# Designing a minibinder against a winged helix-turn-helix protein

The target is a winged helix-turn-helix domain-containing protein from Thioflexithrix psekupsensis.

Target sequence: MANQYPELLELQETGDRREMKRALAVRMSLLGYSRPAVAEVCGCSVQFIDKWKAAYAKSGISGLKLAYKGSEGYLSDQQREHVLQWLNAFDTIAVRSLKEYLEKEWDVVYCSETSYVQLLEQAGFCYEKSQKLNPQRLWHKM

Starting binder: MKPVSEMTDEEFVEEARKALPPSFEALKHPELRESIEKLIPDQGSPETQRLVFRLARKLREEDQ

Predicted starting complex, target first:
């Protein structure tokens, strides 16, 4: 109902777009929408929904606000495994694509390029040295 | 399926209901509709964005 979870509704209406997305996904889930329905409506993964429901359960509305504090912004060990499996499907990938994936699917944004590079290296990608300083440059799986 | 621009409003609503069932149902609720409209510019194809905005406008008119 429209009056249920009013602090979530407020964040949906007034938050940063990422906070709005978190709040919408959590509120719809608590109102009884199925996970596939919430995922379609919000344009997110089921993993995104589960992450932010758990954050809300643990910390309330504060757990949904943008509070990211650095490059160690957290994929859990299990979430990291999902990211590495996703990366494994590509023969080549641009860092931009990884950034978009992490933000859209996991709501993770690192403040430095080094964190993205470390993930690509862990997944077995390498940087082709012939490419110059270009934010769209491609990484290749060995 | 014919181009969306050639559809009557009734044809458009029925095709939207078939193509995006959860989104169609969520857009019926004004508080969800407003949030979805704010979120859509950051996601989806331009065609999906146009579909969502047209559907939201139609459903808003029906709420009057």
């Amino acid at each position: 109902m429209a009056n249920q979870y009013p602090e979530l509704l407020e964040l949906q209406e007034t938050g940063d777009r990422r906070e709005m997305k978190r709040a919408l996904a959590v509120r719809m889930s608590l109102l009884g929408y199925s996970r596939p329905a919430v995922a379609e409506v919000c344009g997110c993964s089921v993993q995104f929904i589960d992450k932010w429901k758990a954050a809300y359960a643990k910390s309330g509305i504060s757990g949904l606000k943008l509070a990211y504090k650095g490059s160690e912004g957290y994929l859990s060990d299990q979430q990291r495994e999902h990211v590495l499996q996703w990366l494994n499907a590509f023969d080549t990938i641009a860092v931009r694509s990884l950034k978009e994936y992490l933000e859209k699917e996991w709501d993770v944004v690192y403040c430095s390029e080094t964190s993205y590079v470390q993930l690509l290296e862990q997944a077995g990608f390498c940087y082709e040295k012939s490419q110059k300083l270009n934010p769209q440059r491609l990484w290749h799986k060995m | 399926m014919k181009p969306v621009s050639e559809m009557t409003d009734e044809e458009f609503v029925e095709e939207a209901r078939k193509a995006l069932p959860p989104s169609f149902e969520a857009l019926k609720h004004p508080e969800l509709r407003e949030s979805i409209e704010k979120l859509i510019p950051d996601q989806g194809s331009p065609e999906t964005q146009r579909l969502v905005f047209r559907l939201a406008r139609k459903l808003r008119e029906e709420d009057q």

Every structure and every effect on binding here is a computational prediction, and none has been measured.

## The start of helix 2

Round 1 changes the binder from P to F at position 21, in helix 2, and predicted affinity worsens. Neither version has a reliable placement on the target, so there are no contacts to explain the drop. The starting design remains the reference, meaning the best design so far and the one each new change is made on.

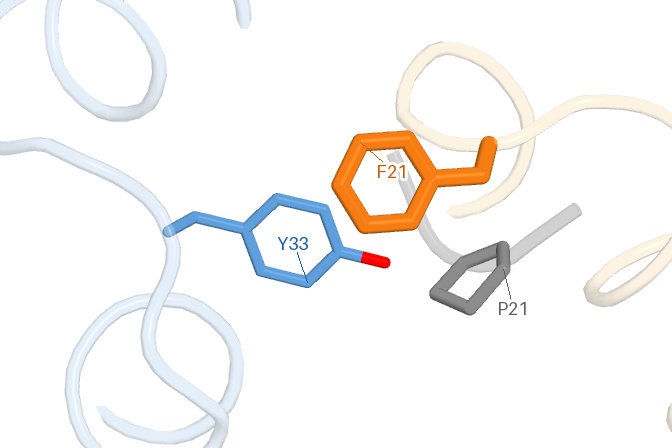
P to F at position 21 near target Y33, with the old binder laid onto the new pose and the old side chain in gray, the new one in orange and the target residue in blue. Each close-up shows one of several predicted models, with close polar atoms joined by dashes; the description keeps to bonds found in a majority of the models.

Round 2 tries P to G at position 22, a variant expected to bind far more strongly than the reference. The binder now takes up a well-defined pose, in which the G22 backbone hydrogen bonds to target E40. Proline has no backbone NH to donate and restricts the shape of the chain, so glycine plausibly supplies both a donor and the freedom to aim it. G22 is carried forward.

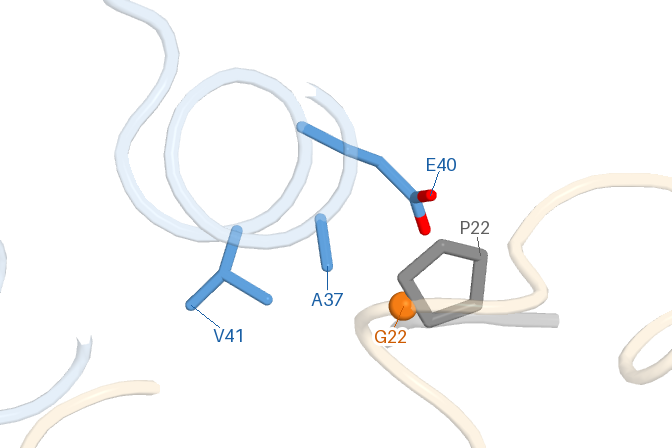
P to G at position 22, with target A37, E40 and V41.

## Helix 3 leucines and the approach to helix 2

In round 3, the predicted effect of L to Y at position 39 is negative. This helix 3 leucine rests against target K21. Tyrosine keeps that contact, reaches target L24 and C42, and hydrogen bonds to the C42 backbone. Meanwhile, binder S35 loses its packing on target Q12 and L24, and binder E34 moves away from the like-charged target E13. The ring may be levering the helix out of position, at a cost greater than its local gains. L39 stays.

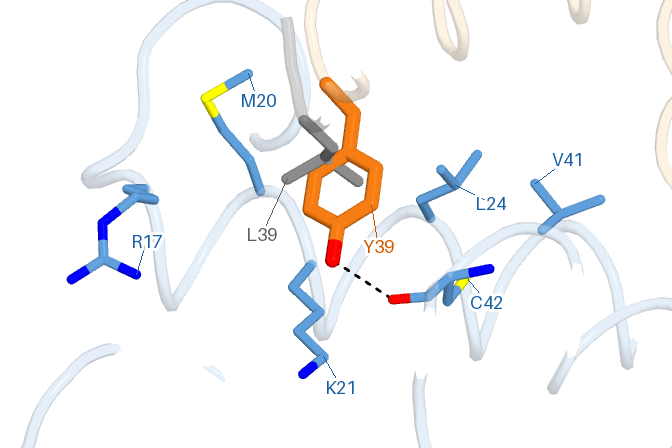
L to Y at position 39, with target R17, M20, K21, L24, V41 and C42.

Round 4, P to R at position 21, gives a large loss in computed affinity. The proline only grazes target E40, yet with arginine the binder no longer docks convincingly. Since phenylalanine also does worse here, proline probably matters for how it shapes the start of helix 2, and it is kept.

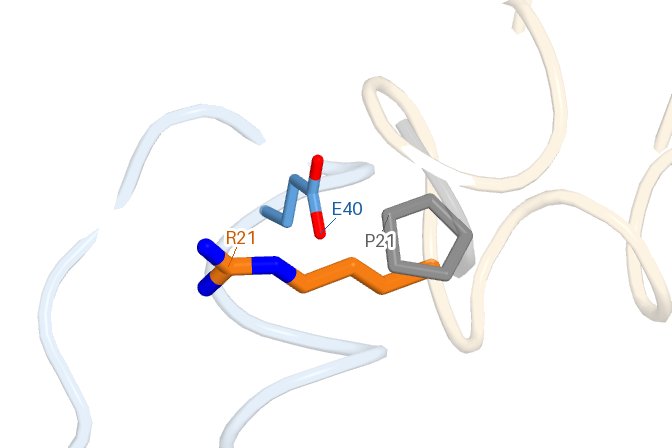
P to R at position 21, with target E40.

Round 5 concerns L to W at position 32, and modelled binding worsens. Leucine, in helix 3, packs against target Y33. Tryptophan adds a hydrogen bond to that residue and spreads across target L24, R27, M28 and L31. Further along, binder D42 gains a salt bridge with target K21, and binder Q43 a hydrogen bond to the backbone of target E40.

However, binder E31 comes off target L9, and binder E34 again parts from target E13. As in round 3, a bulky residue seems to shift the helix, and the extra contacts do not amount to a better fit. The reference keeps L32.

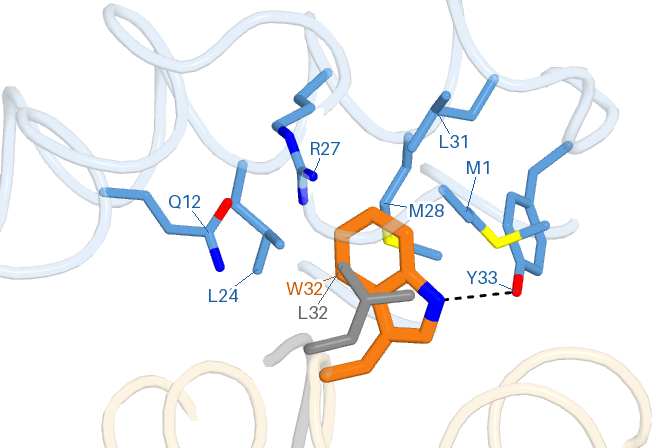
L to W at position 32, with target M1, Q12, L24, R27, M28, L31 and Y33.

Round 6 changes L to M at position 20, in the loop before helix 2, and predicted affinity is maintained. Leucine lies against target E40, while methionine only brushes it. That packing apparently contributes little, and the reference is unchanged.

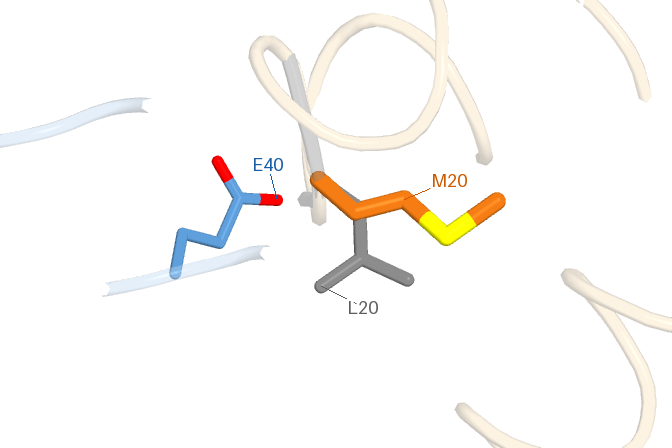
L to M at position 20, with target E40.

The round 7 variant, L to M at position 39, is expected to bind more weakly than the reference. Like tyrosine, methionine extends beyond target K21 to L24 and C42, and once more binder S35 loses its packing on target Q12. Both longer side chains disturb the same spot a turn away, which suggests that the shorter leucine lets the helix seat better. L39 is retained.

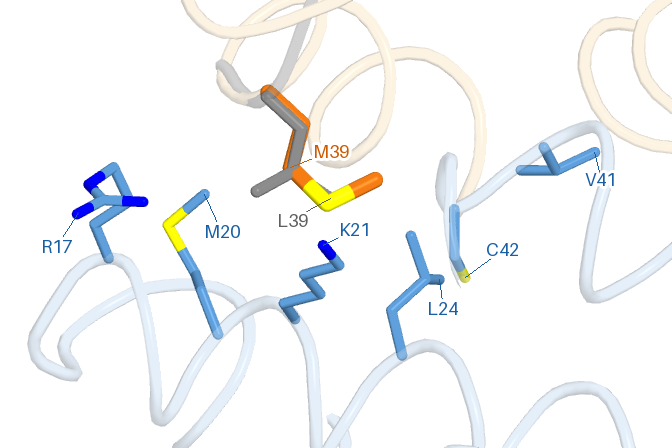
L to M at position 39, with target R17, M20, K21, L24, V41 and C42.

## Polar positions in helix 3 and the following loop

In round 8, the computed effect of E to Y at position 31 is strongly negative. Glutamate lies against target M1, A2 and L9, and tyrosine keeps only the last two. Over in helix 2, binder S23 also loses a hydrogen bond to target E40. Removing the charge and adding a ring may each contribute, and the disturbance appears to reach across the interface. The change is dropped.

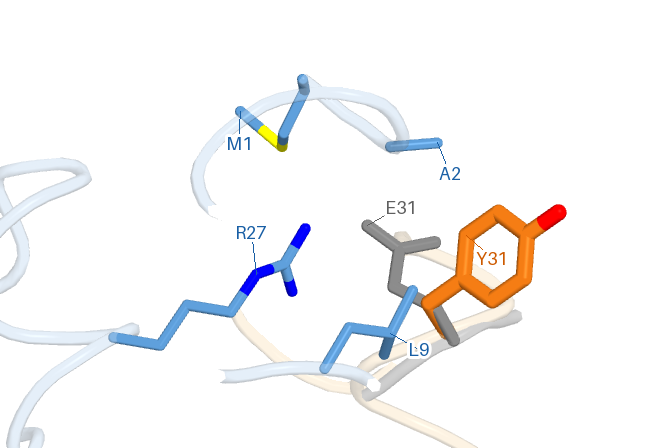
E to Y at position 31, with target M1, A2, L9 and R27.

Round 9, E to D at position 31, gives a gain in predicted affinity. Aspartate also gives up target M1 while keeping A2 and L9, so losing M1 is unlikely to explain the tyrosine result. What it adds is a salt bridge with target R27 and a hydrogen bond from its own backbone to target Q12. The same charge on a side chain one carbon shorter seems to sit at a better distance from the arginine. D31 joins the reference.

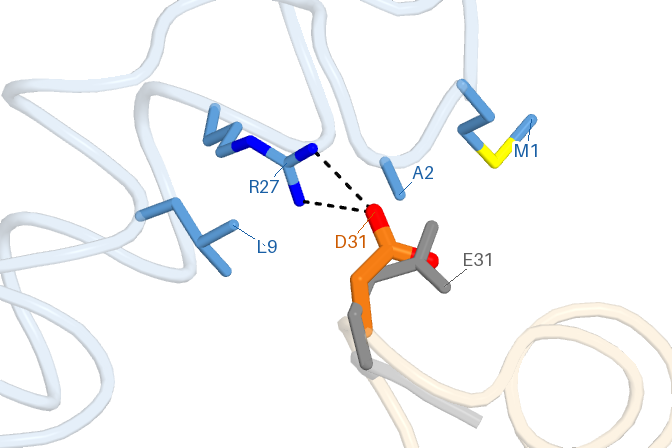
E to D at position 31, with target M1, A2, L9 and R27.

Round 10 looks at S to T at position 35, and modelled binding improves. Serine hydrogen bonds to both the backbone and side chain of target Q12, and packs against Q12 and L24. Threonine preserves all of this and also touches target M20, while binder L39 picks up target R17 and M20. The likely benefit is that the hydroxyl survives and the added methyl fills a small space beside nonpolar target side chains. T35 is carried forward.

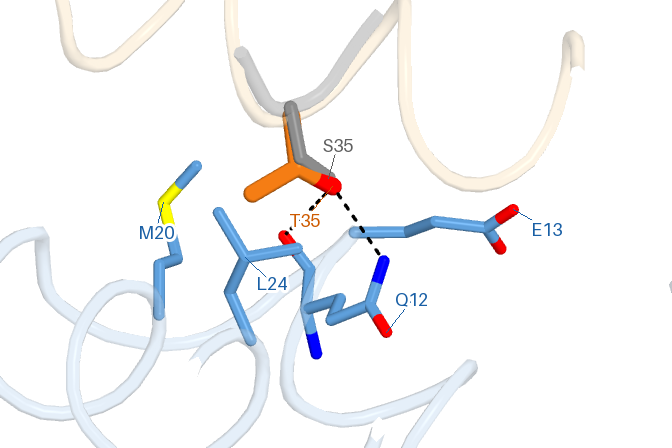
S to T at position 35, with target Q12, E13, M20 and L24.

Round 11 makes two changes, T to V at position 35 and Q to D at position 43, and predicted affinity falls sharply. In the reference, T35 hydrogen bonds to target Q12, and Q43, in the loop after helix 3, to the backbone of target V41. The variant has no dependable pose. Valine is about the size of threonine but lacks its hydroxyl, while aspartate shortens the loop side chain and makes it negative. Either could be responsible, and neither is kept.

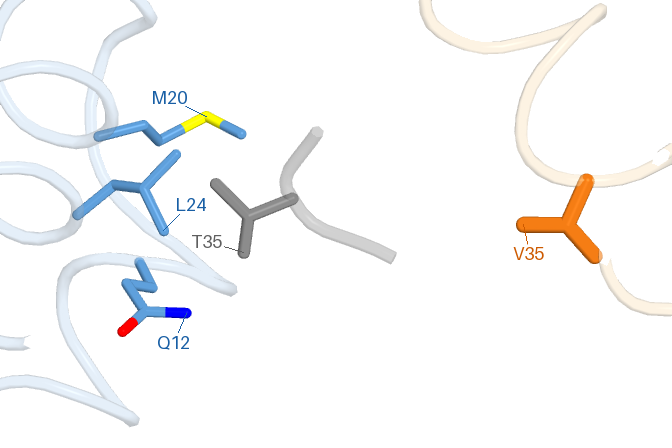
T to V at position 35, with the variant laid onto the earlier design's pose beside target Q12, M20 and L24.

The round 12 variant, Q to L at position 43, is expected to bind on par with the reference. The hydrogen bond to the backbone of target V41 gives way to glancing contacts with target E40, V41, C42 and G43, so that bond looks dispensable. This points some suspicion at the valine in round 11, although tolerating leucine does not mean tolerating aspartate. Q43 stays.

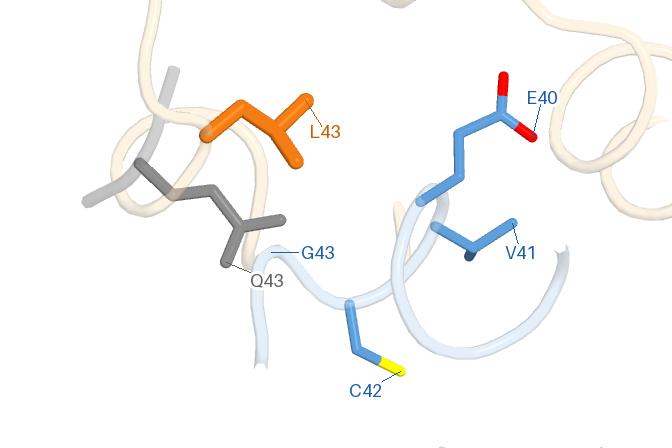
Q to L at position 43, with target E40, V41, C42 and G43.

## Helix 2 and the surrounding scaffold

Round 13 pairs M to S at position 1 with S to Y at position 23, and the predicted effect is positive. Binder position 1 has no consistent contact with the target in either form. At position 23, tyrosine keeps the backbone hydrogen bond to target E40 and trades serine's side-chain hydrogen bond for packing against target E40 and V41. Binder L20 loosens its contact with E40. The ring's packing is a plausible source of the gain, but the two changes are not tested separately. Both enter the reference.

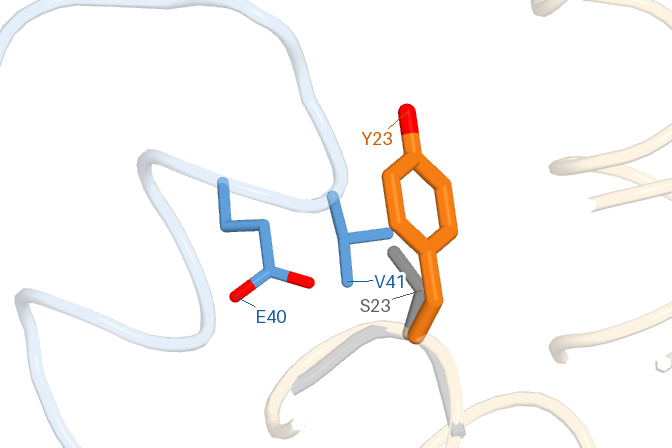
S to Y at position 23, with target E40 and V41.

Round 14, L to A at position 20, gives essentially no change in computed affinity. Leucine by now only skims target E40, and alanine does the same. Together with round 6, this suggests that side-chain size matters little here. The reference keeps L20.

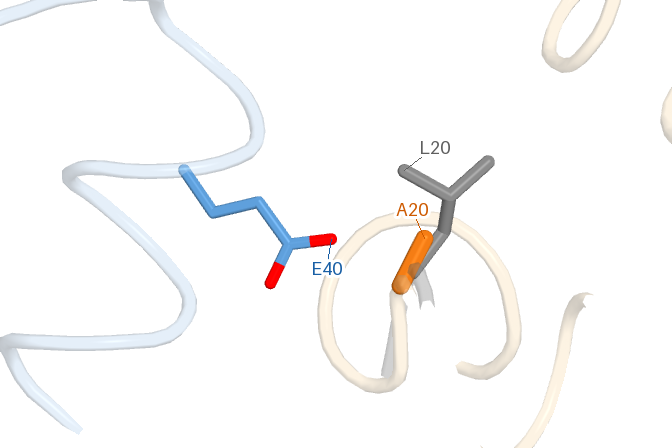
L to A at position 20, with target E40.

Round 15 concerns K to E at position 18, and modelled binding holds. Neither residue at this helix 1 position makes lasting contact with the target, which is probably why even a charge reversal is tolerated. The change is not carried forward.

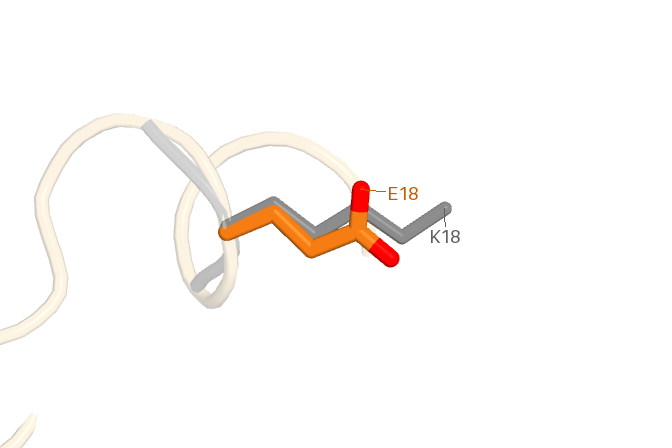
K to E at position 18, with no target residue close enough to be drawn.

Round 16 changes R to A at position 50, in helix 4, and predicted affinity is maintained. Neither side chain steadily engages the target, so trimming the arginine appears to cost the interface nothing. R50 stays.

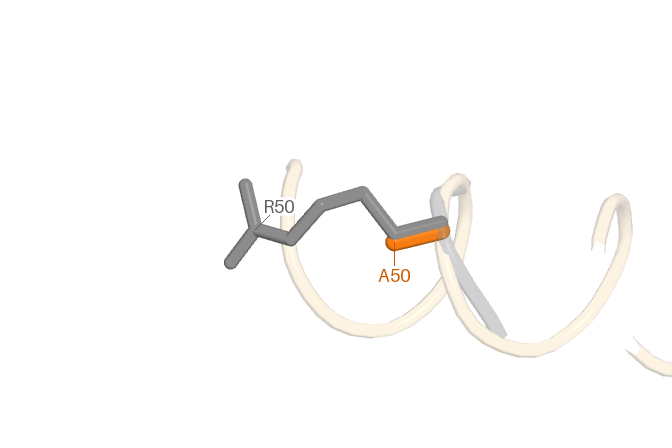
R to A at position 50, with no target residue near enough to show.

## What this target wants from a binder

The best design is the one from round 13, which carries S1, G22, Y23, D31 and T35. It has a confidently modelled interface and is predicted to bind far better than the start.

Final binder: SKPVSEMTDEEFVEEARKALPGYFEALKHPDLRETIEKLIPDQGSPETQRLVFRLARKLREEDQ

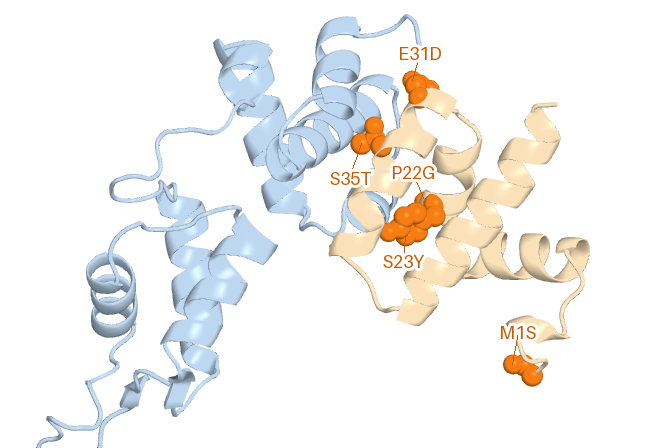
The whole final complex, with the target in pale blue, the binder in pale orange and the side chains that differ from the start as orange spheres.

Binder helix 3 carries most of the modelled interface, and the predictions favor modest side chains at the positions tested there. Position 31 prefers a short acid that pairs with target R27. Position 35 prefers threonine, which hydrogen bonds to target Q12 while packing against M20 and L24. Leucine is the best residue tried at position 32, against target M28 and Y33, and at position 39, against target M20 and K21.

The other anchor is the start of helix 2, where the backbones of binder residues 22 and 23 hydrogen bond to target E40. Here the predictions favor proline at 21 and glycine at 22. They probably also favor tyrosine at 23, though it only appears together with S1.

Several contacts come from positions that are never varied, so their importance is unknown. Binder H29 hydrogen bonds to target Y33, binder I36 packs against target V41, binder K38 meets target M20 and the E13 backbone, and binder D42 forms a salt bridge with target R17. Binder E34 still sits close to target E13, a possible source of repulsion.

The predictions argue against aromatic rings at 31, 32 and 39, methionine at 39, phenylalanine or arginine at 21, and the combination of V35 with D43. They are indifferent to the changes tried at 18, 20 and 50, and to leucine at 43. Along helix 3, they favor small adjustments that preserve neighboring contacts over larger side chains that touch more of the target.